AllR is a bacterial transcriptional repressor of the helix-turn-helix type. The site considered here was a largely helical surface bordered by a loop near the C terminus, and the binder was a nanobody of 125 residues. All structures and effects on binding were computed predictions, not measurements.

Target sequence: MDTTLLKGLNVLEAVARSRGARGVSELARELELTKSNVHRTLQTLTAAGYVRPGSAAGTYECTLKLFEMASGVVARIDVRQLADPFMQQLARLTKETIHLAILEGTDVIYLNKIESPQPVRAYSTIGGRAPAHCVASGKALLAWQGEALLQELPARLPSPTLRSIASRDALLEELTRVRRQGFAVNRGEWREGVGGVAAIVFDMHGMPVAAIGMSGPVERLRPASVRKYSQLVMEAALGLSRSLGYSQPGYPPVAAA

Starting nanobody: QVQLVESGGGLVQAGGSLRLSCAASGSIDEFRPMGWYRQAPGKQRELVAAITFMEITEYADSVKGRFTISRGNAKNTVYLQMNSLSVEDTAVYYCAASEGSPGLFSRGPDDLDYWGQGTQVTVSS

Folding the sequences together gives this model.
């Protein structure tokens, strides 16, 4: 293992996650590195074009190099480009925050969002992560994973709230329900007071590739709203799936199909 | 009780046009998918067209480019514009609706929950 490379990446990630320029002493404390290590690393990252000195002495901030690299990676994901009209339609119909997410390991990564126009709303960050078992998009994605992946989950799961699904067995039971109904619901399972509804997107091979959904305050997720929103997110997911070449009759696929 | 009422059928010369309409009433949720199946003499019911609440459409291959399904301002009303009709389009046209997943409408007639009484379309040569 190259520990010098790992330290460099950790410094870069810490700077990139900050809302503003970061100081050498602050980063050294956060990363449990010496100030001289952090300073040399930042000098190398500056020379490589990833960071630049901030306006305050001894501070550094990211350049747009990370955005340029990420843009190339994201441009190869057809689902992001094709999702926009369906996300816009969901935003108009629900007035809630709309998101597109993919599964990476046991987390979701948000590829795009449209923020709710309402003053009280759910917030998320493009490129942000959430535990898949705690959010509607994640449960929708997990529901179409192979049994081998699901069996590798720990028997006890991280429980950020009292409403989180805390065991693999309870999650598997929930995912069976998700597969049958075609959508997933989150009611304060990642962040108290925030919930969502999401549905799975398939590609031309019938493979799960993304989830499209909405999130907002749980007070606006009454049973009637969930019935309407679940239908709408499934329609958006079907439309996006058709745009990706999904041609099988029916959505979601019936278990025997 | 859900009721589906078709109108607009009749006799038309080949190459002509007809517009079918279907209105749903009763206790069906307005956001459910709707559309048409048809049955020619001696044949099974086959999909013609379907439309979801968000206006995602699906057509049988035999009608693509000639037929257009649309949803009225009242969300429980759908229309089928049938252009360039041929003798092969002669059938009873049934409005249908699903309470299941939006994709189930086009999967087959056994997956549909509500049916109209049908309207005859006859295309003369």
């Amino acid at each position: 293992m190259d520990t010098t490379l790992l330290k460099g990446l950790n410094v870069l990630e810490a700077v990139a996650r900050s809302r503003g320029a970061r100081g050498v002493s602050e980063l050294a404390r956060e990363l449990e590195l010496t100030k001289s290590n952090v300073h040399r690393t930042l000098q190398t990252l500056t020379a490589a074009g990833y960071v630049r000195p901030g306006s305050a002495a001894g501070t550094y901030e990211c350049t747009l190099k990370l955005f340029e690299m990420a843009s190339g990676v994201v441009a190869r994901i057809d689902v992001r480009q094709l999702a926009d009209p369906f996300m816009q339609q969901l935003a108009r119909l629900t007035k809630e925050t709309i998101h597109l997410a993919i599964l990476e390991g046991t987390d979701v990564i948000y590829l795009n969002k449209i923020e709710s126009p309402q003053p009280v709303r759910a917030y998320s960050t493009i490129g942000g992560r959430a535990p898949a078992h705690c959010v509607a998009s994640g449960k929708a994605l997990l529901a179409w994973q192979g049994e081998a992946l699901l069996q590798e989950l720990p028997a006890r799961l991280p429980s950020p709230t009292l409403r989180s699904i805390a065991s693999r067995d309870a999650l598997l039971e929930e995912l069976t329900r998700v597969r049958r109904q075609g959508f997933a619901v989150n009611r304060g399972e990642w962040r108290e007071g925030v919930g969502g509804v999401a549905a799975i997107v398939f590609d031309m091979h019938g493979m799960p590739v993304a989830a499209i959904g909405m999130s907002g305050p749980v007070e606006r997720l009454r049973p009637a709203s969930v019935r309407k929103y679940s239908q709408l997110v499934m329609e958006a997911a079907l439309g996006l799936s058709r745009s990706l070449g999904y041609s099988q009759p029916g959505y979601p696929p019936v278990a025997a199909a | 009780q859900v009721q589906l009422v078709e109108s607009g059928g009749g006799l038309v010369q080949a190459g002509g046009s007809l517009r079918l309409s279907c209105a749903a009433s009763g206790s069906i949720d307005e956001f459910r998918p709707m559309g048409w199946y048809r049955q020619a003499p001696g044949k099974q019911r086959e999909l013609v067209a379907a439309i979801t609440f968000m206006e995602i459409t699906e057509y049988a291959d035999s009608v693509k480019g000639r037929f257009t399904i649309s949803r009225g301002n009242a969300k429980n009303t759908v229309y089928l514009q049938m252009n360039s009709l041929s003798v092969e389009d002669t059938a009873v046209y049934y409005c249908a609706a699903s309470e299941g997943s939006p994709g189930l409408f086009s999967r087959g007639p056994d997956d549909l929950d509500y049916w109209g009484q049908g309207t005859q379309v006859t295309v003369s040569s």

Numbering runs sequentially along each chain, without an antibody scheme. In the starting model, the binder's CDR2 set F53 and M54 against target L93 and L232, and their backbones joined T52 in hydrogen bonding to target E235. Binder E58 formed a salt bridge with target R242. CDR1 lay near target Q231, while CDR3 reached target M234 and the loop bearing Y251 and V254.

## Design 1

Carrying F to L at position 31, P to V at 102 and R to H at 107, the binder was predicted to interact more weakly than the starting nanobody, which remained the working design. F31 had rested against target R227, K228 and Q231, whereas the smaller leucine packed only against K228, with a backbone hydrogen bond to Q231. V102 lost the proline's packing with target M234 and E235. H107 left target V254 for G250 and the Y251 backbone, to which binder S101 no longer bonded. The lost packing may have outweighed these new contacts.

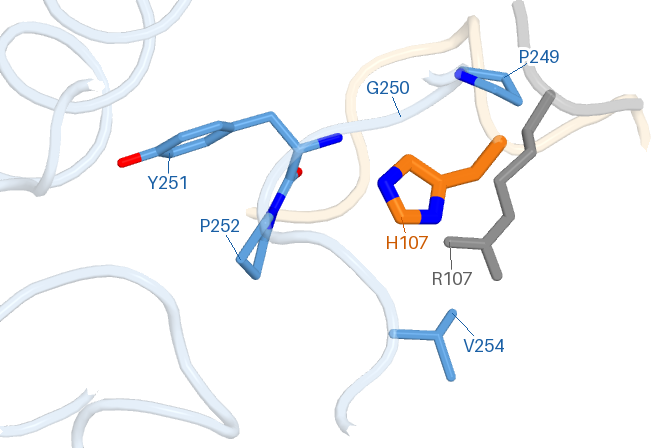
R to H at position 107 near target G250, Y251 and V254, with the old side chain gray, the new one orange and target residues blue. These views use one predicted model apiece and draw its polar contacts as dashes; the discussion ignores those that don't recur across predictions.

## Design 2

The binder was altered by M to S at position 54, P to I at 102 and R to L at 107, and its predicted grip loosened greatly. M54 had nestled among target Q89, L90, L93, L232, E235 and A236, a partly hydrophobic patch that a small polar serine would probably cover poorly. The variant could not be placed reliably, however, and no swap could be singled out.

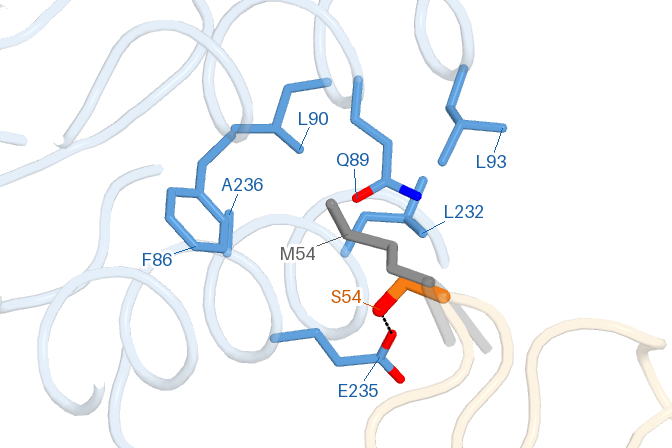
M to S at position 54, with target Q89, L90, L93, L232 and A236.

## Design 3

The computed affinity conferred by T to V at position 52 and F to S at 53 trailed far behind that of the working design. No dependable arrangement of the complex emerged. Valine lacks the hydroxyl that threonine offered target E235, and serine lacks the ring that had covered target L93 and L232, so either loss could have mattered.

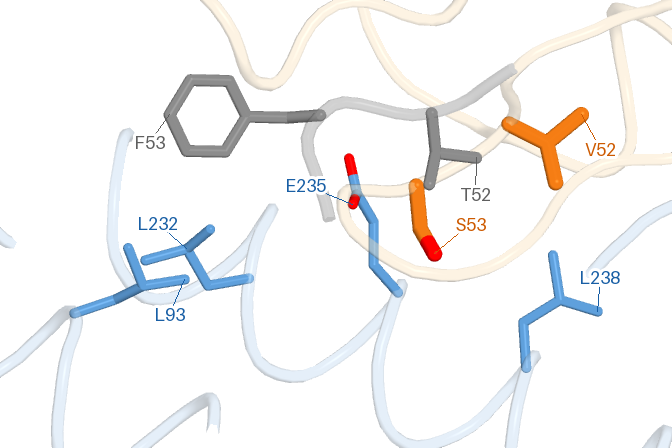
F to S at position 53 and T to V at 52, overlaid on the earlier pose beside target L93, L232 and E235.

## Design 4

With F to Y at position 31, M to L at 54 and R to S at 107, the modelled interaction was weaker than that of the working design. Y31 retained only target Q231, and S107 found no lasting partner in place of target V254. The shorter, branched L54 kept target E235 and A236 but lost Q89, L90, L93 and L232. The bridge from binder E58 to target R242 also disappeared, suggesting a cost spread across the interface.

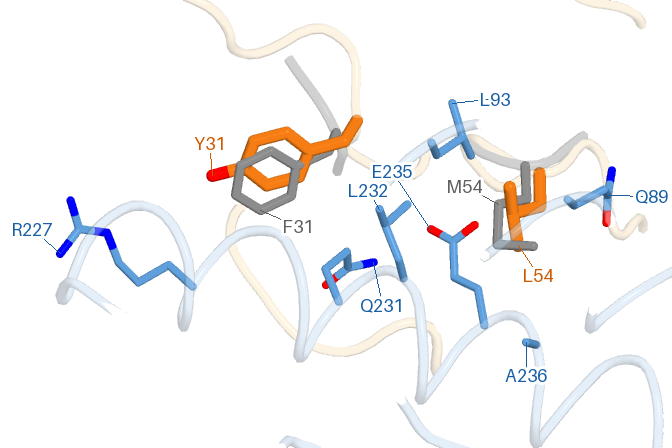
M to L at position 54 and F to Y at 31, with target L93, Q231, E235 and A236.

## Design 5

Swapping F to M at position 53, S to I at 101 and R to N at 107 loosened the predicted grip sharply. M53 only brushed target L93, L232 and E235, perhaps because a flexible chain substituted poorly for a flat ring. I101 traded a hydrogen bond to target Y251 for packing against M234, and N107 let go of target V254. Although binder M54 gained target F86, I56 and E58 lost their respective target partners, G239 and R242.

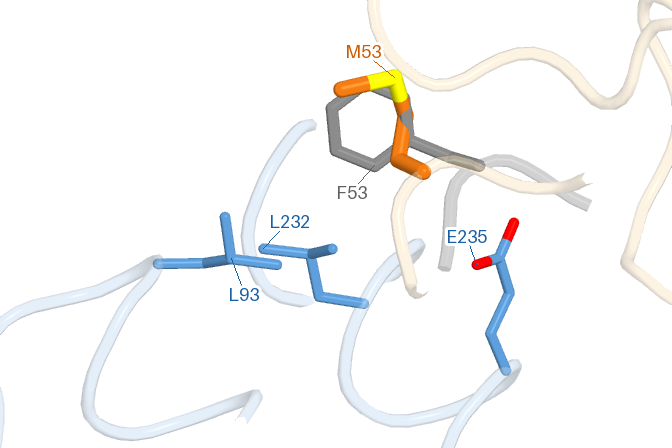
F to M at position 53, with target L93, L232 and E235.

## Design 6

The affinity expected from T to N at position 52, S to R at 101 and R to Q at 107 fell far short of the working design's. The original residues had hydrogen bonded to target E235, bonded to the Y251 backbone and leaned on V254, respectively. The variant's placement was too uncertain for new contacts to explain the decline.

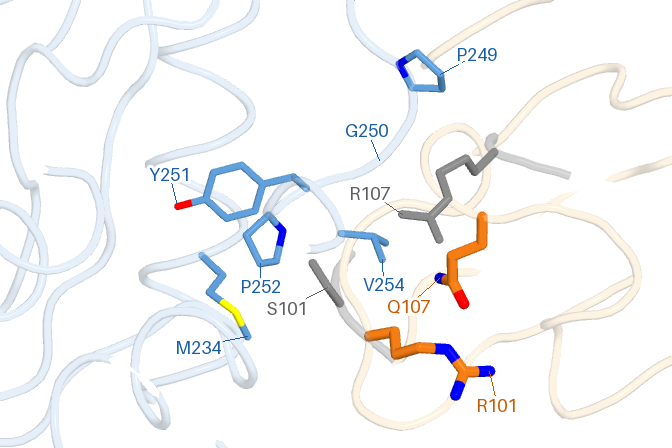
R to Q at position 107 and S to R at 101, overlaid on the earlier pose near target M234, Y251 and V254.

## Design 7

Carrying F to R at position 53, I to M at 56 and G to Q at 103, the binder formed a far weaker predicted interaction. R53 kept target L232 and the backbone bond to E235 but lost L93. M56 added target F86 and E235 to its contact with G239, and position 103 remained marginal. A charged group beside the target's leucines was a plausible, though unisolated, cause.

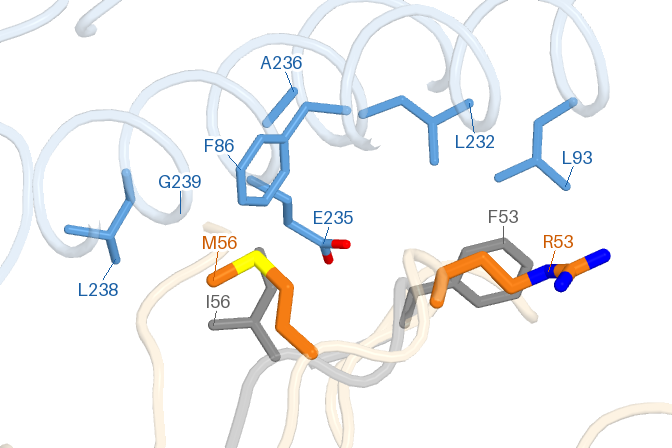
F to R at position 53 and I to M at 56, with target F86, L93, L232 and G239.

## Design 8

The binder was altered by F to L at position 31, P to I at 33 and G to R at 103. Its predicted grip tightened, and it became the working design. L31 made the same contacts as in design 1, while I33 and R103, like their predecessors, only grazed the target.

The whole binder shifted, however. Its T57 backbone bonded to target R242, E58 bonded to the target's G250 backbone, and L104 took over from P102 against target M234. Binder I56 lost target G239, and S101 lost its bond to target Y251. The benefit therefore seemed to come from reseating the loops, with no single swap demonstrably responsible.

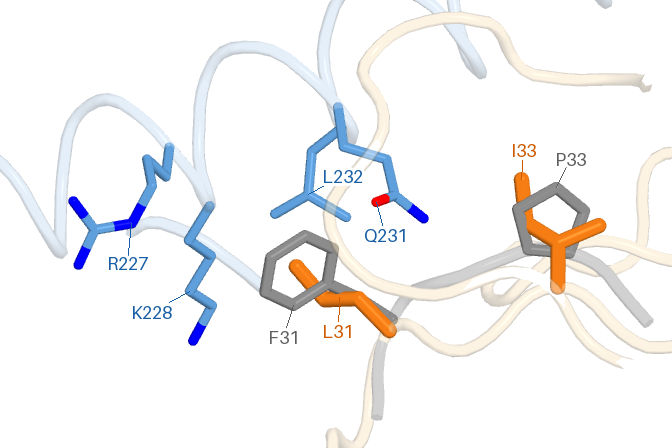
F to L at position 31 and P to I at 33, with target R227, K228 and Q231.

## Design 9

The computed affinity conferred by T to G at position 52, F to Y at 53 and M to L at 54 trailed that of the new working design. Glycine gave up the threonine's hydrogen bond and packing with target E235, and L54 no longer reached target L93. Y53 preserved the phenylalanine's contacts. New contacts from binder I56 to target G239 and from binder S101 to target Q231 apparently did not compensate.

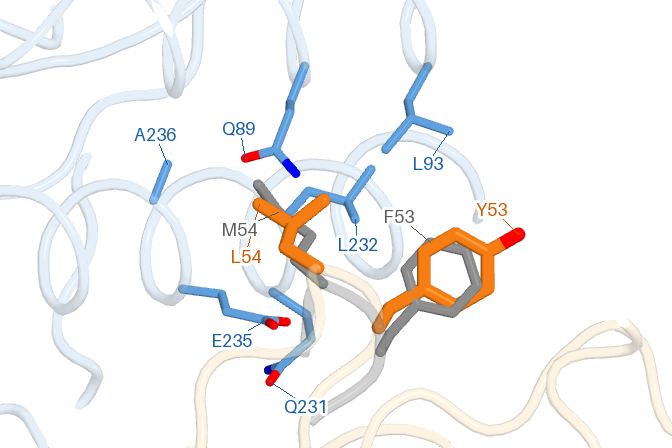
M to L at position 54 and F to Y at 53, with target Q89, L93, L232 and E235.

## Design 10

With I to T at position 33, E to D at 58 and P to I at 102, the modelled interaction was far weaker. T33 lost a faint contact with target Q231. The shorter D58 still paired with target R242 but missed P249 and G250. Where proline had made little contact, I102 covered target M234, E235 and L238, exactly the residues that binder L104 lost, suggesting that it merely displaced its neighbour.

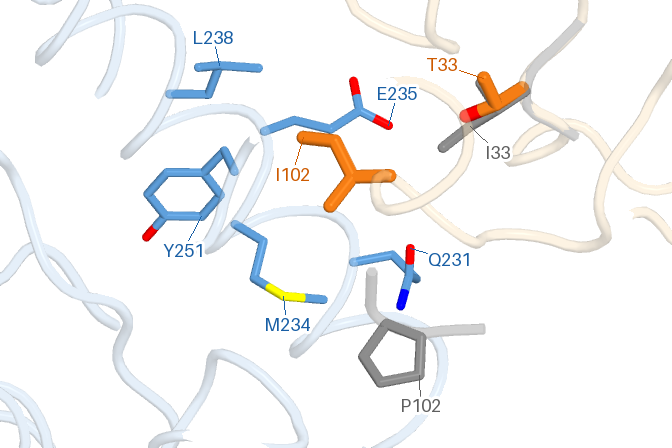
P to I at position 102 and I to T at 33, with the old binder overlaid on the new pose near target Q231, M234 and L238.

## Design 11

Swapping F to V at position 53, P to D at 102 and R to W at 107 greatly loosened the expected grip. V53 held target L93 but lost L232 and the backbone bond to E235, while positions 102 and 107 still offered little or no contact. The binder moved, its E30 and R32 forming salt bridges with target R92 and E235, and its M54 losing target L93 and the backbone bond to E235. New charge pairs seemed a poor exchange for a well-seated CDR2.

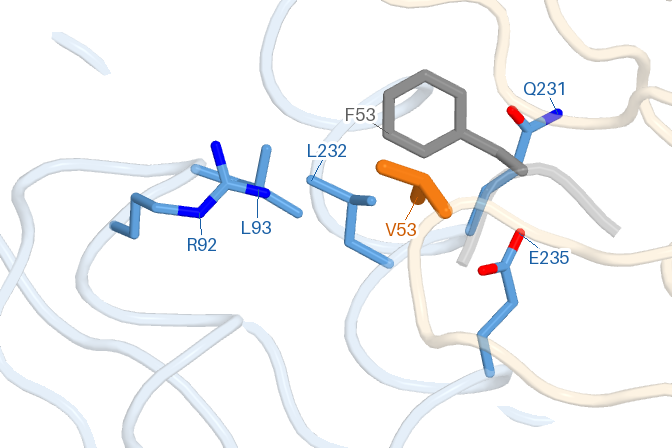
F to V at position 53, with target R92, L93, L232 and E235.

## Design 12

The affinity predicted for E to H at position 55, I to L at 56 and T to V at 57 lay far below the working design's. The swapped residues kept their contacts, and L56 added target G239, so local contacts did not explain the drop. The effect may have been indirect, since binder M54 lost target A236 and binder E58 lost target P249 and G250.

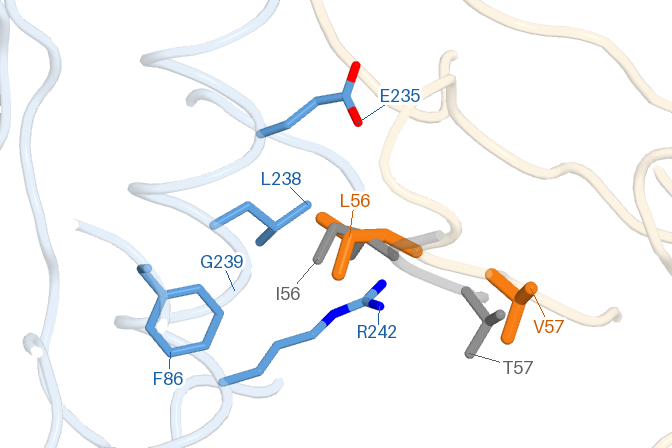
I to L at position 56 and T to V at 57, with target E235, L238, G239 and R242.

## Design 13

Carrying R to F at position 32, T to G at 52 and M to L at 54, the binder formed a stronger predicted interaction and became the working design. R32 had lacked a stable partner, whereas F32 lay against target K228, Q231 and L232, whose aliphatic portions suit an aromatic ring. G52 again surrendered its bond to target E235, but the backbones of binder E55 and I56 now bonded there, and I56 regained target G239. L54 lost target L93 and L232, and binder E58 lost target P249 and G250.

Design 9 had shared the swaps at 52 and 54, which pointed to F32 as the likely source of the gain, although the two designs also differed at 53.

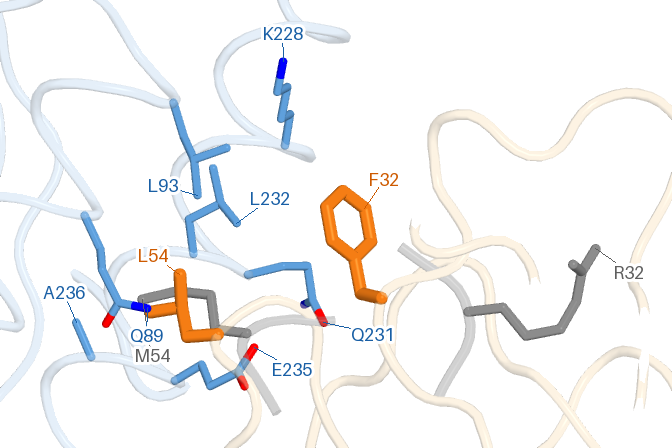
M to L at position 54 and R to F at 32, with target Q89, K228, Q231, L232 and E235.

## Design 14

The binder was altered by E to D at position 30 and F to Y at 53. Its predicted grip tightened, and both swaps were kept. Neither acid at 30 engaged the target steadily, and tyrosine reproduced the ring's packing against target L93 and L232 and the backbone bond to E235. The contacts thus left the gain unexplained.

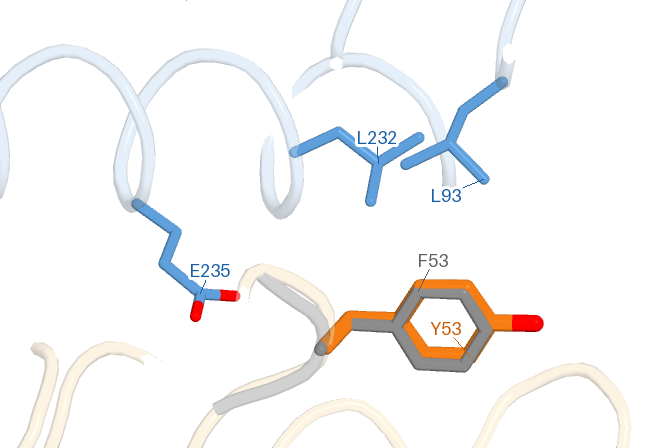
F to Y at position 53, with target L93, L232 and E235.

## The resulting interface

Design 14 was the best overall, with a confidently modelled interface and predicted binding far better than at the start. It combined the swaps of designs 8, 13 and 14.

Final nanobody: QVQLVESGGGLVQAGGSLRLSCAASGSIDDLFIMGWYRQAPGKQRELVAAIGYLEITEYADSVKGRFTISRGNAKNTVYLQMNSLSVEDTAVYYCAASEGSPRLFSRGPDDLDYWGQGTQVTVSS

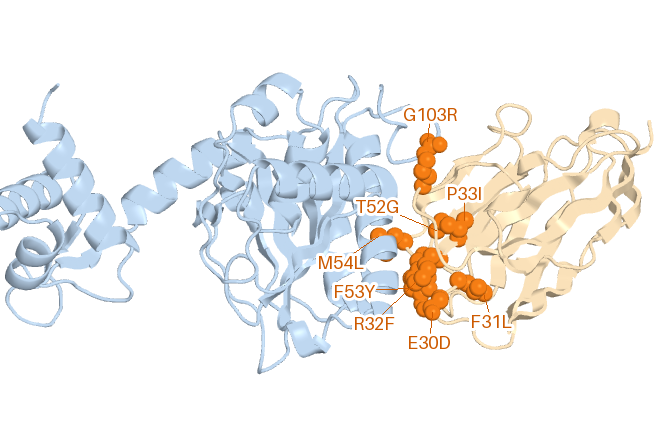
The final complex, with the target pale blue, the binder pale orange and side chains differing from the start as orange spheres.

The predictions favored aromatic rings at binder position 53, across target L93 and L232, and at 32, against target K228, Q231 and L232. They also favored aliphatic side chains at 54, beside target Q89 and A236, at 56, over target L238 and G239, and at 104, against target M234, L238 and Y251. The main polar anchors were the CDR2 backbone around target E235, compatible with glycine at 52, and the binder's T57 backbone and E58 carboxylate at target R242.

Because swaps came in groups, the cautions remained inferences. The predictions disfavored designs with a non-aromatic residue at 53, serine at 54, valine or asparagine at 52, or a replacement for P102 or R107, and added contacts elsewhere did not rescue those that lost the ring at 53.